# Mutating a nanobody against a bacterial HPr domain-containing protein

Target, an HPr domain-containing protein: MTRPSTENDYAERMVEIRHEEGLHMRPAMQFVDCANNFESQISVQKDTQIVDAKSIMQVTMLAATRGTILKCTARGRDAREAVETLAKILEEGIPPDKGQEKSKEKGPKPP

Starting nanobody, numbered sequentially along the chain: QVQLVESGGGLVQPGRSLRLSCAASGYFKSGPIMAWYRQAPGKQRELVASIYTGYLINYADSVKGRFTISRDNGKNTVYLQMNSLKPEDTAVYYCNVKRGKYWGQGTQVTVSS

Structure prediction before any mutation:
């Protein structure tokens, strides 16, 4: 007798981007990095454009901004966990360490 | 490869606390999700808590407010602080790195009067 977990093999969730930067540069890299933790196939849709959530090039090409409604879709044994996790990132963002806003490649003064 | 070693389990009375540690060694690709799972006798393994690079992802409803997951800055060590332990928390607790499906050997937690 097989008792697989109650995980869905398919999940989707509509989410609004609330992070000020949208899916650009650092937020996109964090989103894609997190997505690569999951086994599921994961897609993100903006309007009619559907991209692979695990491809930084495709995700950045969405050029999604704050206020954009996206549909996250996942297929696989961890699909529900994947969409819930990624939606949280899109809505809340991942805060920078202790208030830093820029990457470490920048010097002490802004350009 | 990644090796995971749990520690901190034991036998404690209800209402007491334990702190589990999971030391990860080896090379990680950046940004791993790390988690604690538990499996009680005769039950399926269940997620207890998970963390992405230092930010909380989730807690199981049954442990919310009592357990805290954290990660040591600069080390690949994840902790589970378990307060107000109850007999229903009795289980083998496993550390997990989601990417690559690495699992620890488990550490027994027994809560009994």
């Amino acid at each position: 007798m097989t008792r697989p977990s109650t995980e869905n093999d398919y999940a989707e969730r509509m989410v609004e981007i609330r992070h000020e930067e949208g899916l650009h540069m650092r937020p996109a890299m964090q989103f894609v990095d997190c997505a690569n933790n999951f086994e599921s196939q994961i897609s993100v849709q903006k309007d009619t454009q559907i991209v692979d959530a695990k491809s930084i090039m495709q995700v950045t090409m969405l050029a999604a901004t704050r206020g954009t409604i996206l549909k996250c879709t996942a297929r696989g044994r961890d699909a529900r966990e994947a969409v819930e996790t990624l939606a949280k990132i899109l809505e809340e963002g991942i805060p920078p360490d202790k208030g830093q806003e820029k990457s470490k490649e920048k010097g002490p003064k802004p350009p | 490869q990644v090796q995971l070693v749990e520690s901190g389990g034991g036998l404690v009375q209800p209402g007491r606390s334990l702190r589990l540690s999971c030391a990860a060694s080896g090379y990680f690709k950046s940004g791993p999700i790390m988690a604690w799972y538990r499996q009680a006798p005769g039950k399926q393994r269940e997620l207890v808590a998970s963390i992405y690079t230092g930010y909380l992802i989730n807690y199981a409803d049954s442990v919310k407010g009592r357990f805290t997951i954290s990660r040591d800055n600069g080390k690949n060590t994840v902790y589970l602080q378990m307060n107000s332990l109850k007999p229903e928390d009795t289980a083998v607790y496993y550390c997990n790195v989601k990417r690559g499906k690495y699992w620890g050997q488990g550490t027994q937690v027994t809560v009994s009067s």

All structures and binding outcomes below were predicted by computation rather than measured.

## Trial 1

A variant carrying Ser30Met, Tyr52Asp, Tyr55Leu and Lys98Arg was expected to bind much more weakly than the starting design. It could not be placed reliably on the target. The mutations removed side chains that had hydrogen-bonded to target Asp33 (Ser30 and Tyr52), rested against target Ile94 (both tyrosines) and formed salt bridges with target Asp78 and Glu81 (Lys98). No single cause could be identified.

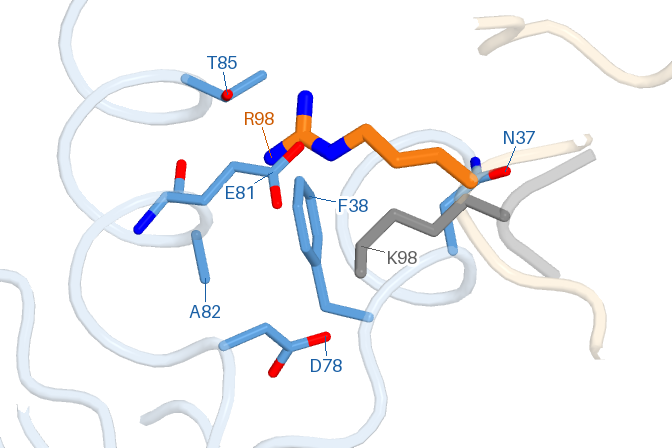
Lys98Arg, overlaid on the earlier pose near target Phe38, Asp78 and Glu81, with the old side chain gray, the new one orange and target residues blue. Each close-up shows one of several predicted models, with close polar atoms joined by dashes; a bond that most other predictions lack is treated as absent in the text.

## Trial 2

Predicted binding improved after Tyr52Phe, Gly54Asp, Tyr55Trp and Asn58Thr, and this CDR2 variant became the best design so far. Phe52 gave up the tyrosine's hydrogen bonds but lay against target Asp33 and Cys34. Trp55 kept contact with target Ile94 and Pro95, reached Ile89 and hydrogen-bonded to Gln30. Asp54 formed a new salt bridge with the target's Lys98, while Thr58 made only glancing contact.

The pose shifted, drawing binder Ile57 off target Thr85 and setting binder Leu56 against target Lys88 and Ile89. Better coverage of this largely nonpolar patch may have contributed.

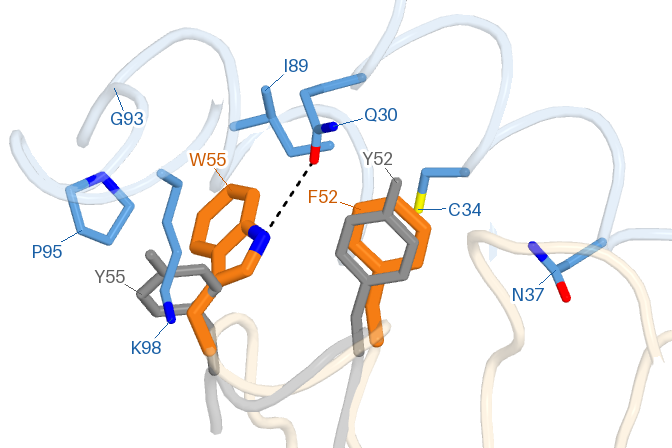
Tyr55Trp and Tyr52Phe with target Gln30, Cys34, Ile89 and Pro95.

## Trial 3

Phe52Tyr, Leu56Tyr, Ile57Leu and Thr58Asn were predicted to weaken binding and were not kept. Tyr52 regained a hydrogen bond to target Asp33, and Asn58 made one to target Lys88. However, the pose moved: Tyr56 met target Pro95 instead of Lys88 and Ile89, and Leu57 lost the backbone hydrogen bond to Lys88. The new polar contacts apparently did not compensate.

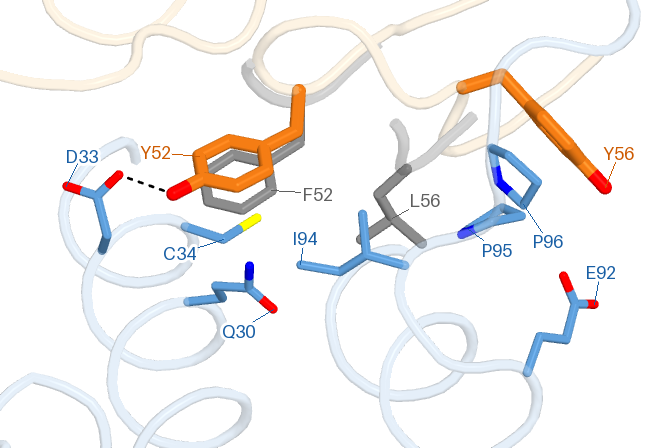
Phe52Tyr and Leu56Tyr near target Asp33, Cys34 and Pro95, with the old binder overlaid on the new pose.

## Trial 4

Introducing Phe28Ile in CDR1 and Gly100Tyr in CDR3 produced essentially no shift in predicted binding, and neither was retained. Neither position contacted the target consistently before or after, which probably explains why such changes in size were tolerated.

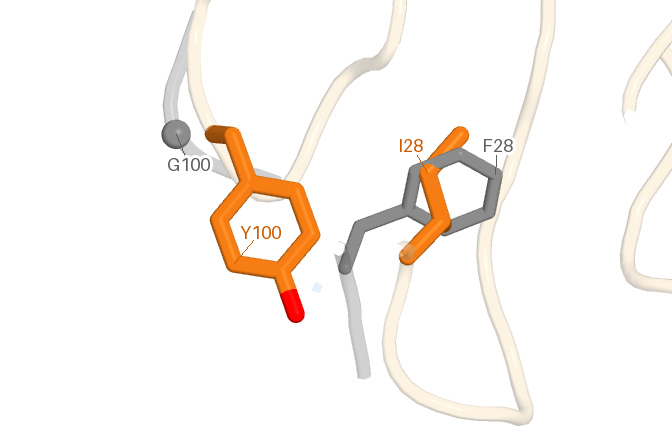
Phe28Ile and Gly100Tyr, with the old binder overlaid on the new pose and no target residue close enough to draw.

## Trial 5

Phe52Tyr with Ile57Glu appeared to have little effect on modelled binding, so the best design so far stood. The restored hydroxyl at position 52 hydrogen-bonded to target Gln30 and Asp33 without evident benefit, suggesting that the ring mattered more. Glu57 preserved the bond to target Lys88, a backbone interaction that did not require isoleucine.

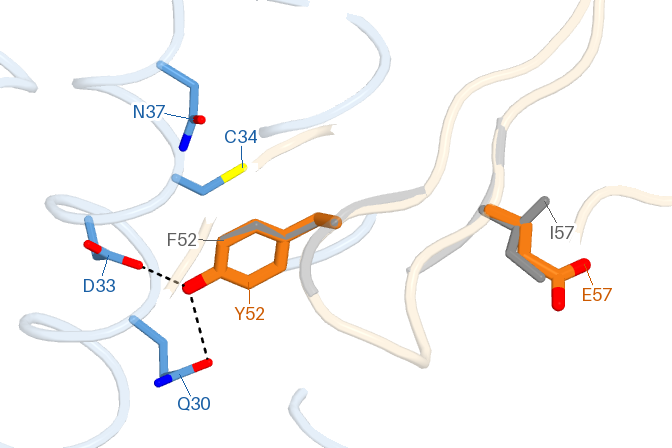
Phe52Tyr and Ile57Glu, with target Gln30, Asp33 and Cys34 drawn and the old binder overlaid on the new pose.

## Trial 6

The Gly31Thr and Leu56Ala variant was predicted to associate far less readily than the best design so far and was discarded. Thr31 added hydrogen bonds to target Asp33, but Ala56 only grazed target Ile89, where leucine had rested on both Lys88 and Ile89. The pose shifted, and binder Lys101 lost its packing against target Glu39. Shortening the leucine was a plausible cause, although it was not tested alone.

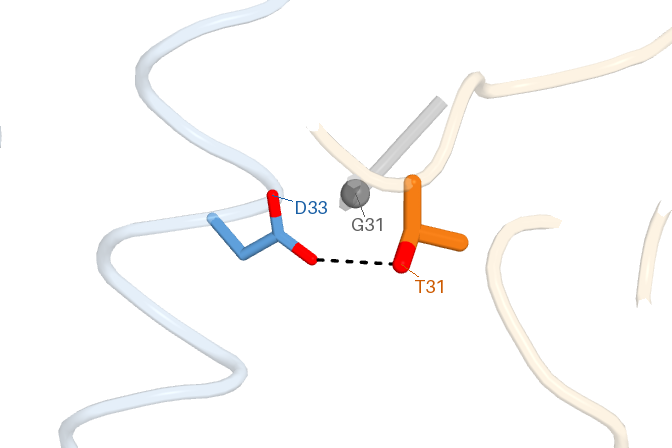
Gly31Thr beside target Asp33, with the old binder overlaid on the new pose.

## Trial 7

With Thr53Asn and Ile57Lys, the nanobody was expected to bind more tightly, and it became the best design so far. Thr53 had made no lasting contact, whereas the longer amide side chain of Asn53 hydrogen-bonded to target Gln30. Binder Arg99 also gained a bond to the backbone of target Asn36. Lys57 lost the backbone bond to target Lys88 and scarcely met it, so its contacts did not explain the gain.

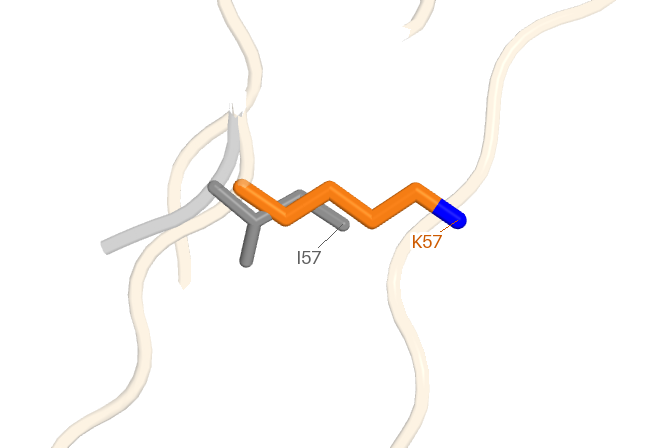
Ile57Lys, with no target residue close enough to draw.

## Trial 8

Computed binding deteriorated sharply after Pro32Phe, Ile33Asn, Thr58Asp and Arg99Gln, which were rejected. No reliable complex emerged. Pro32 and Thr58 had been peripheral, but Ile33 had lain against target Asn37 and Phe38, and Arg99 had engaged target Asn36. A polar asparagine may have been a poor neighbor for the Phe38 ring.

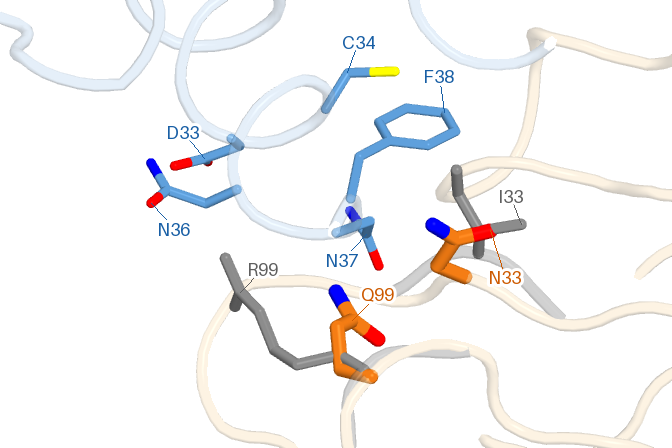
Ile33Asn and Arg99Gln, overlaid on the earlier pose near target Asn36, Asn37 and Phe38.

## Trial 9

Phe52Ile, Asn53Ile, Leu56Trp and Arg99Gln were predicted to weaken binding greatly and were dropped. The binding mode was uncertain. The mutations removed the ring lying on target Cys34 and the side chains that had bonded to target Gln30 and Asn36. They also put a bulky indole where leucine had fitted against target Lys88 and Ile89.

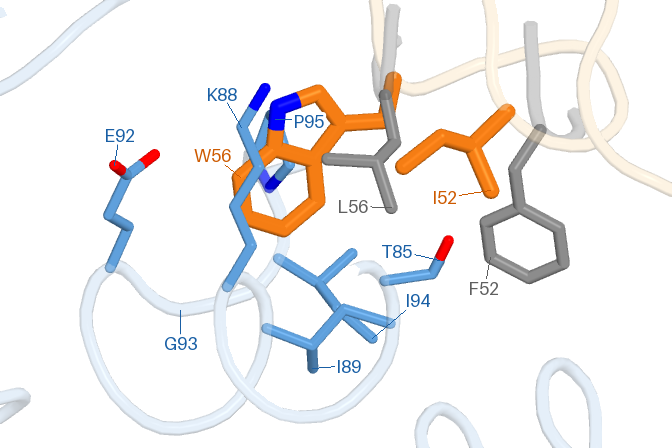
Leu56Trp and Phe52Ile with target Lys88, Ile89 and Ile94.

## Trial 10

Introducing Phe52Ile and Leu56Asn gave a steep decline in predicted binding, and the pair was not kept. Again there was no dependable pose. Branched isoleucine may not have reproduced the flat ring's contact with target Gln30, Asp33 and Cys34, and asparagine offered a polar amide to nonpolar target Ile89. Either mutation, or both, could have been responsible.

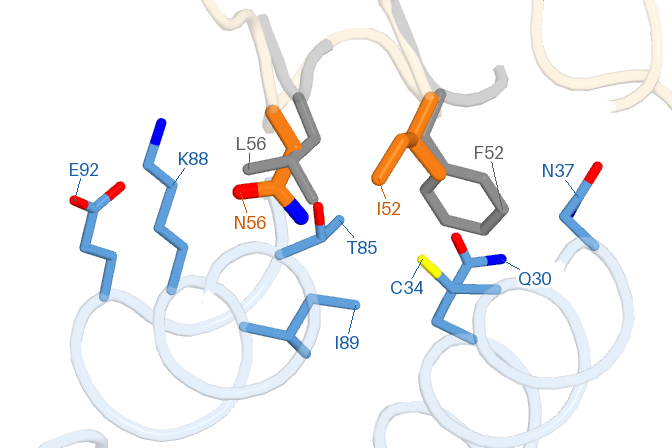
Phe52Ile and Leu56Asn, overlaid on the earlier pose near target Cys34, Lys88 and Ile89.

## Trial 11

Gly31Leu, Ile33Val, Phe52Ile and Leu56Asp appeared to impair modelled binding severely, leaving the best design so far unchanged. The variant had no well-defined position on the target. Asp56 might have paired with target Lys88, but it replaced leucine's nonpolar contact with Ile89. The CDR1 mutations also altered residues whose backbones had bonded to target Asn37.

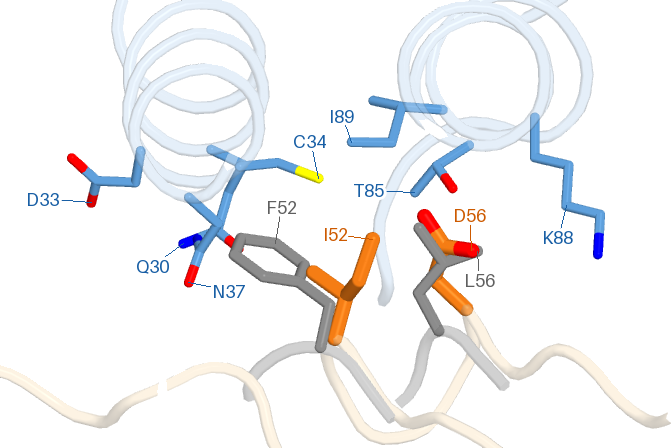
Leu56Asp and Phe52Ile, overlaid on the earlier pose near target Cys34, Lys88 and Ile89.

## Trial 12

The variant with Gly31Ser, Pro32Asp, Met34Val and Gly100Tyr was predicted to associate more readily and became the best design so far. Ser31 kept the backbone bond to target Asn37 and added a hydrogen bond to target Asp33. Threonine had done likewise in trial 6, so that bond alone did not guarantee a gain. Asp32 only brushed target Asn37, and Val34 and Tyr100 made no persistent contact.

Elsewhere, binder framework residues Tyr37 and Leu47 engaged target Glu81, and binder Leu56 reached target Thr85. The hydrogen bonds from binder Trp55 to target Gln30 and binder Arg99 to target Asn36 were lost. Part of the benefit may therefore have been indirect.

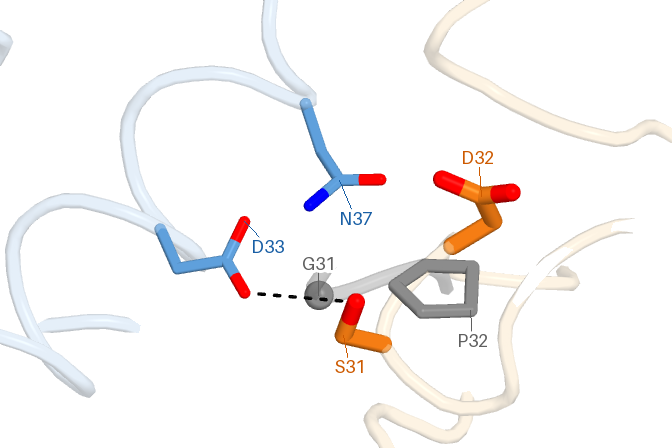
Gly31Ser and Pro32Asp beside target Asp33 and Asn37.

## Trial 13

A variant carrying Phe52Ile, Asp54Trp, Leu56Asp and Lys98Arg was expected to bind far more weakly and was set aside. Its placement was unreliable. Asp54 no longer had a stable contact to lose, but Phe52 and Leu56 had both packed against target helices. Arginine preserved the charge that binder Lys98 had offered target Asp78 and Glu81, and its own effect could not be separated.

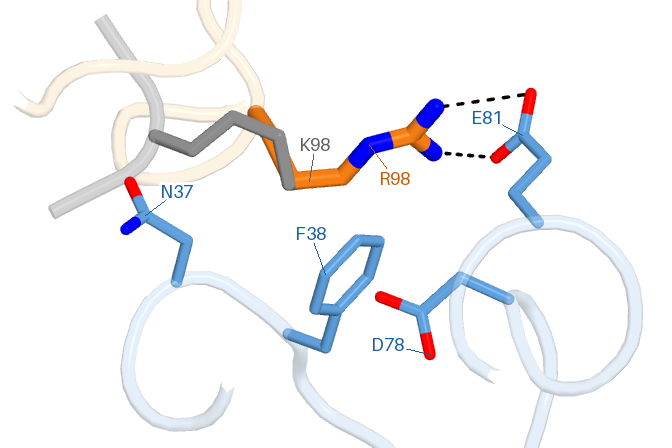
Lys98Arg with target Phe38, Asp78 and Glu81.

## Trial 14

Predicted binding fell markedly after Ser31Asp, Ile33Val, Ser50Asp and Thr58Phe, and none was carried forward. Without a trustworthy pose, explanations remained tentative. Asp31 put a negative charge where serine had bonded to target Asp33, inviting repulsion, and Val33 offered less surface to target Phe38. Positions 50 and 58 brought charge and bulk near target Thr85.

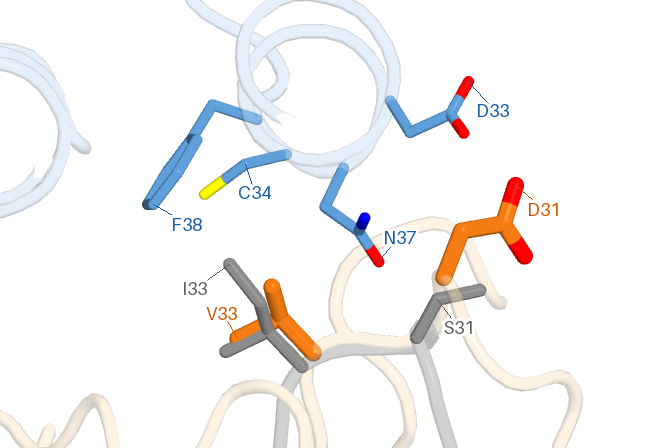
Ile33Val and Ser31Asp with target Asp33, Asn37 and Phe38.

## Trial 15

Asp32Gln, Thr58Ser, Lys98Thr and Lys101Asn were predicted to weaken binding substantially and were rejected. In CDR3, Thr98 still touched target Phe38 but lost the salt bridges to Asp78 and Glu81, and Asn101 lost the one to target Glu39. Gln32 stayed peripheral, and Ser58 traded contact with target Thr85 for a hydrogen bond to Lys88. Binder Ser31 and Tyr37 also lost hydrogen bonds. Removing positive charges from beside these acidic residues was the likeliest cause.

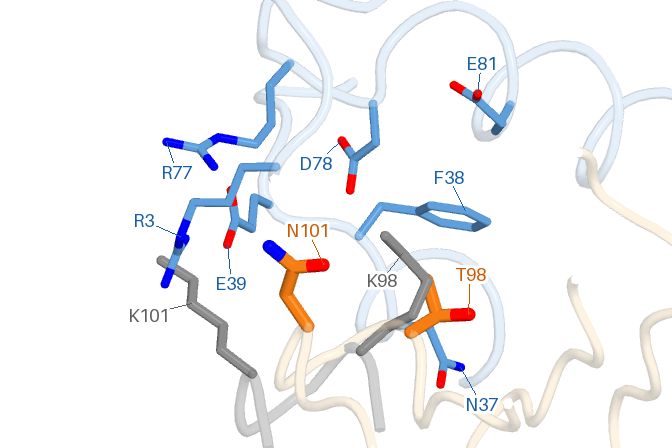
Lys98Thr and Lys101Asn with target Phe38, Glu39, Asp78 and Glu81.

## Trial 16

Introducing Thr58Ser and Lys98Tyr gave a decline in predicted binding, and the best design so far was retained. Tyr98 lay against target Asn37, Phe38 and Glu81 but could not form salt bridges, and Ser58 lost contact with target Thr85. Binder Tyr37 lost its bond to target Glu81, and binder Arg99 its salt bridge to target Asp33. Aromatic packing seemed not to replace the lysine's charge, though Ser58 may have contributed.

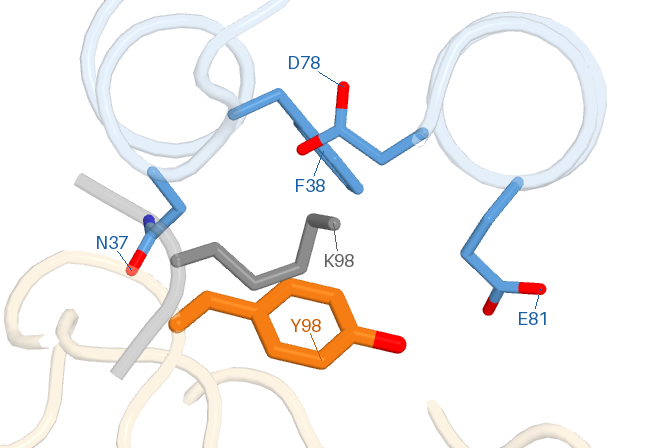
Lys98Tyr with target Asn37, Phe38, Asp78 and Glu81.

## Final design

The best design overall came from trial 12 and combined the mutations of trials 2, 7 and 12. It was predicted to bind far better than the starting nanobody, with a confidently modelled interface.

Final sequence: QVQLVESGGGLVQPGRSLRLSCAASGYFKSSDIVAWYRQAPGKQRELVASIFNDWLKTYADSVKGRFTISRDNGKNTVYLQMNSLKPEDTAVYYCNVKRYKYWGQGTQVTVSS

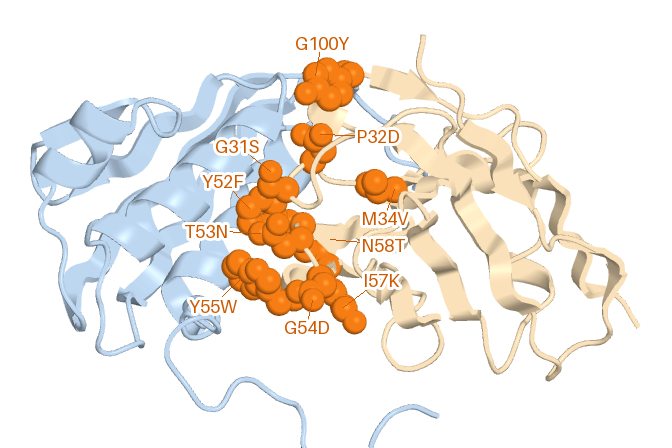
The final complex, with the target pale blue, the binder pale orange and side chains that differ from the start as orange spheres.

Because mutations were always made in groups, the preferences of individual positions remained inferences. In CDR2, the predictions favored an aromatic ring at 52 against target Asp33 and Cys34, Trp55 on target Ile94 and Pro95, and Leu56 across target Thr85, Lys88 and Ile89. Asn53 supplied a hydrogen bond to target Gln30, and Thr58 rested on target Thr85. In CDR1, they favored a small, uncharged residue at 31 near target Asp33, and Ile33 against target Asn37 and Phe38.

In CDR3, they favored positive charges facing target acids: Lys98 with Asp78 and Glu81, Arg99 with Asp33, and Lys101 with Glu39. Framework Tyr37 and Leu47 added contact with target Glu81, while binder positions 28, 57 and 100 seemed tolerant.

The predictions argued against replacing Leu56 or Ile33, removing the ring at 52, neutralizing the CDR3 charges or placing an acid opposite target Asp33. Extra hydrogen bonds did not appear to make up for lost packing or salt bridges.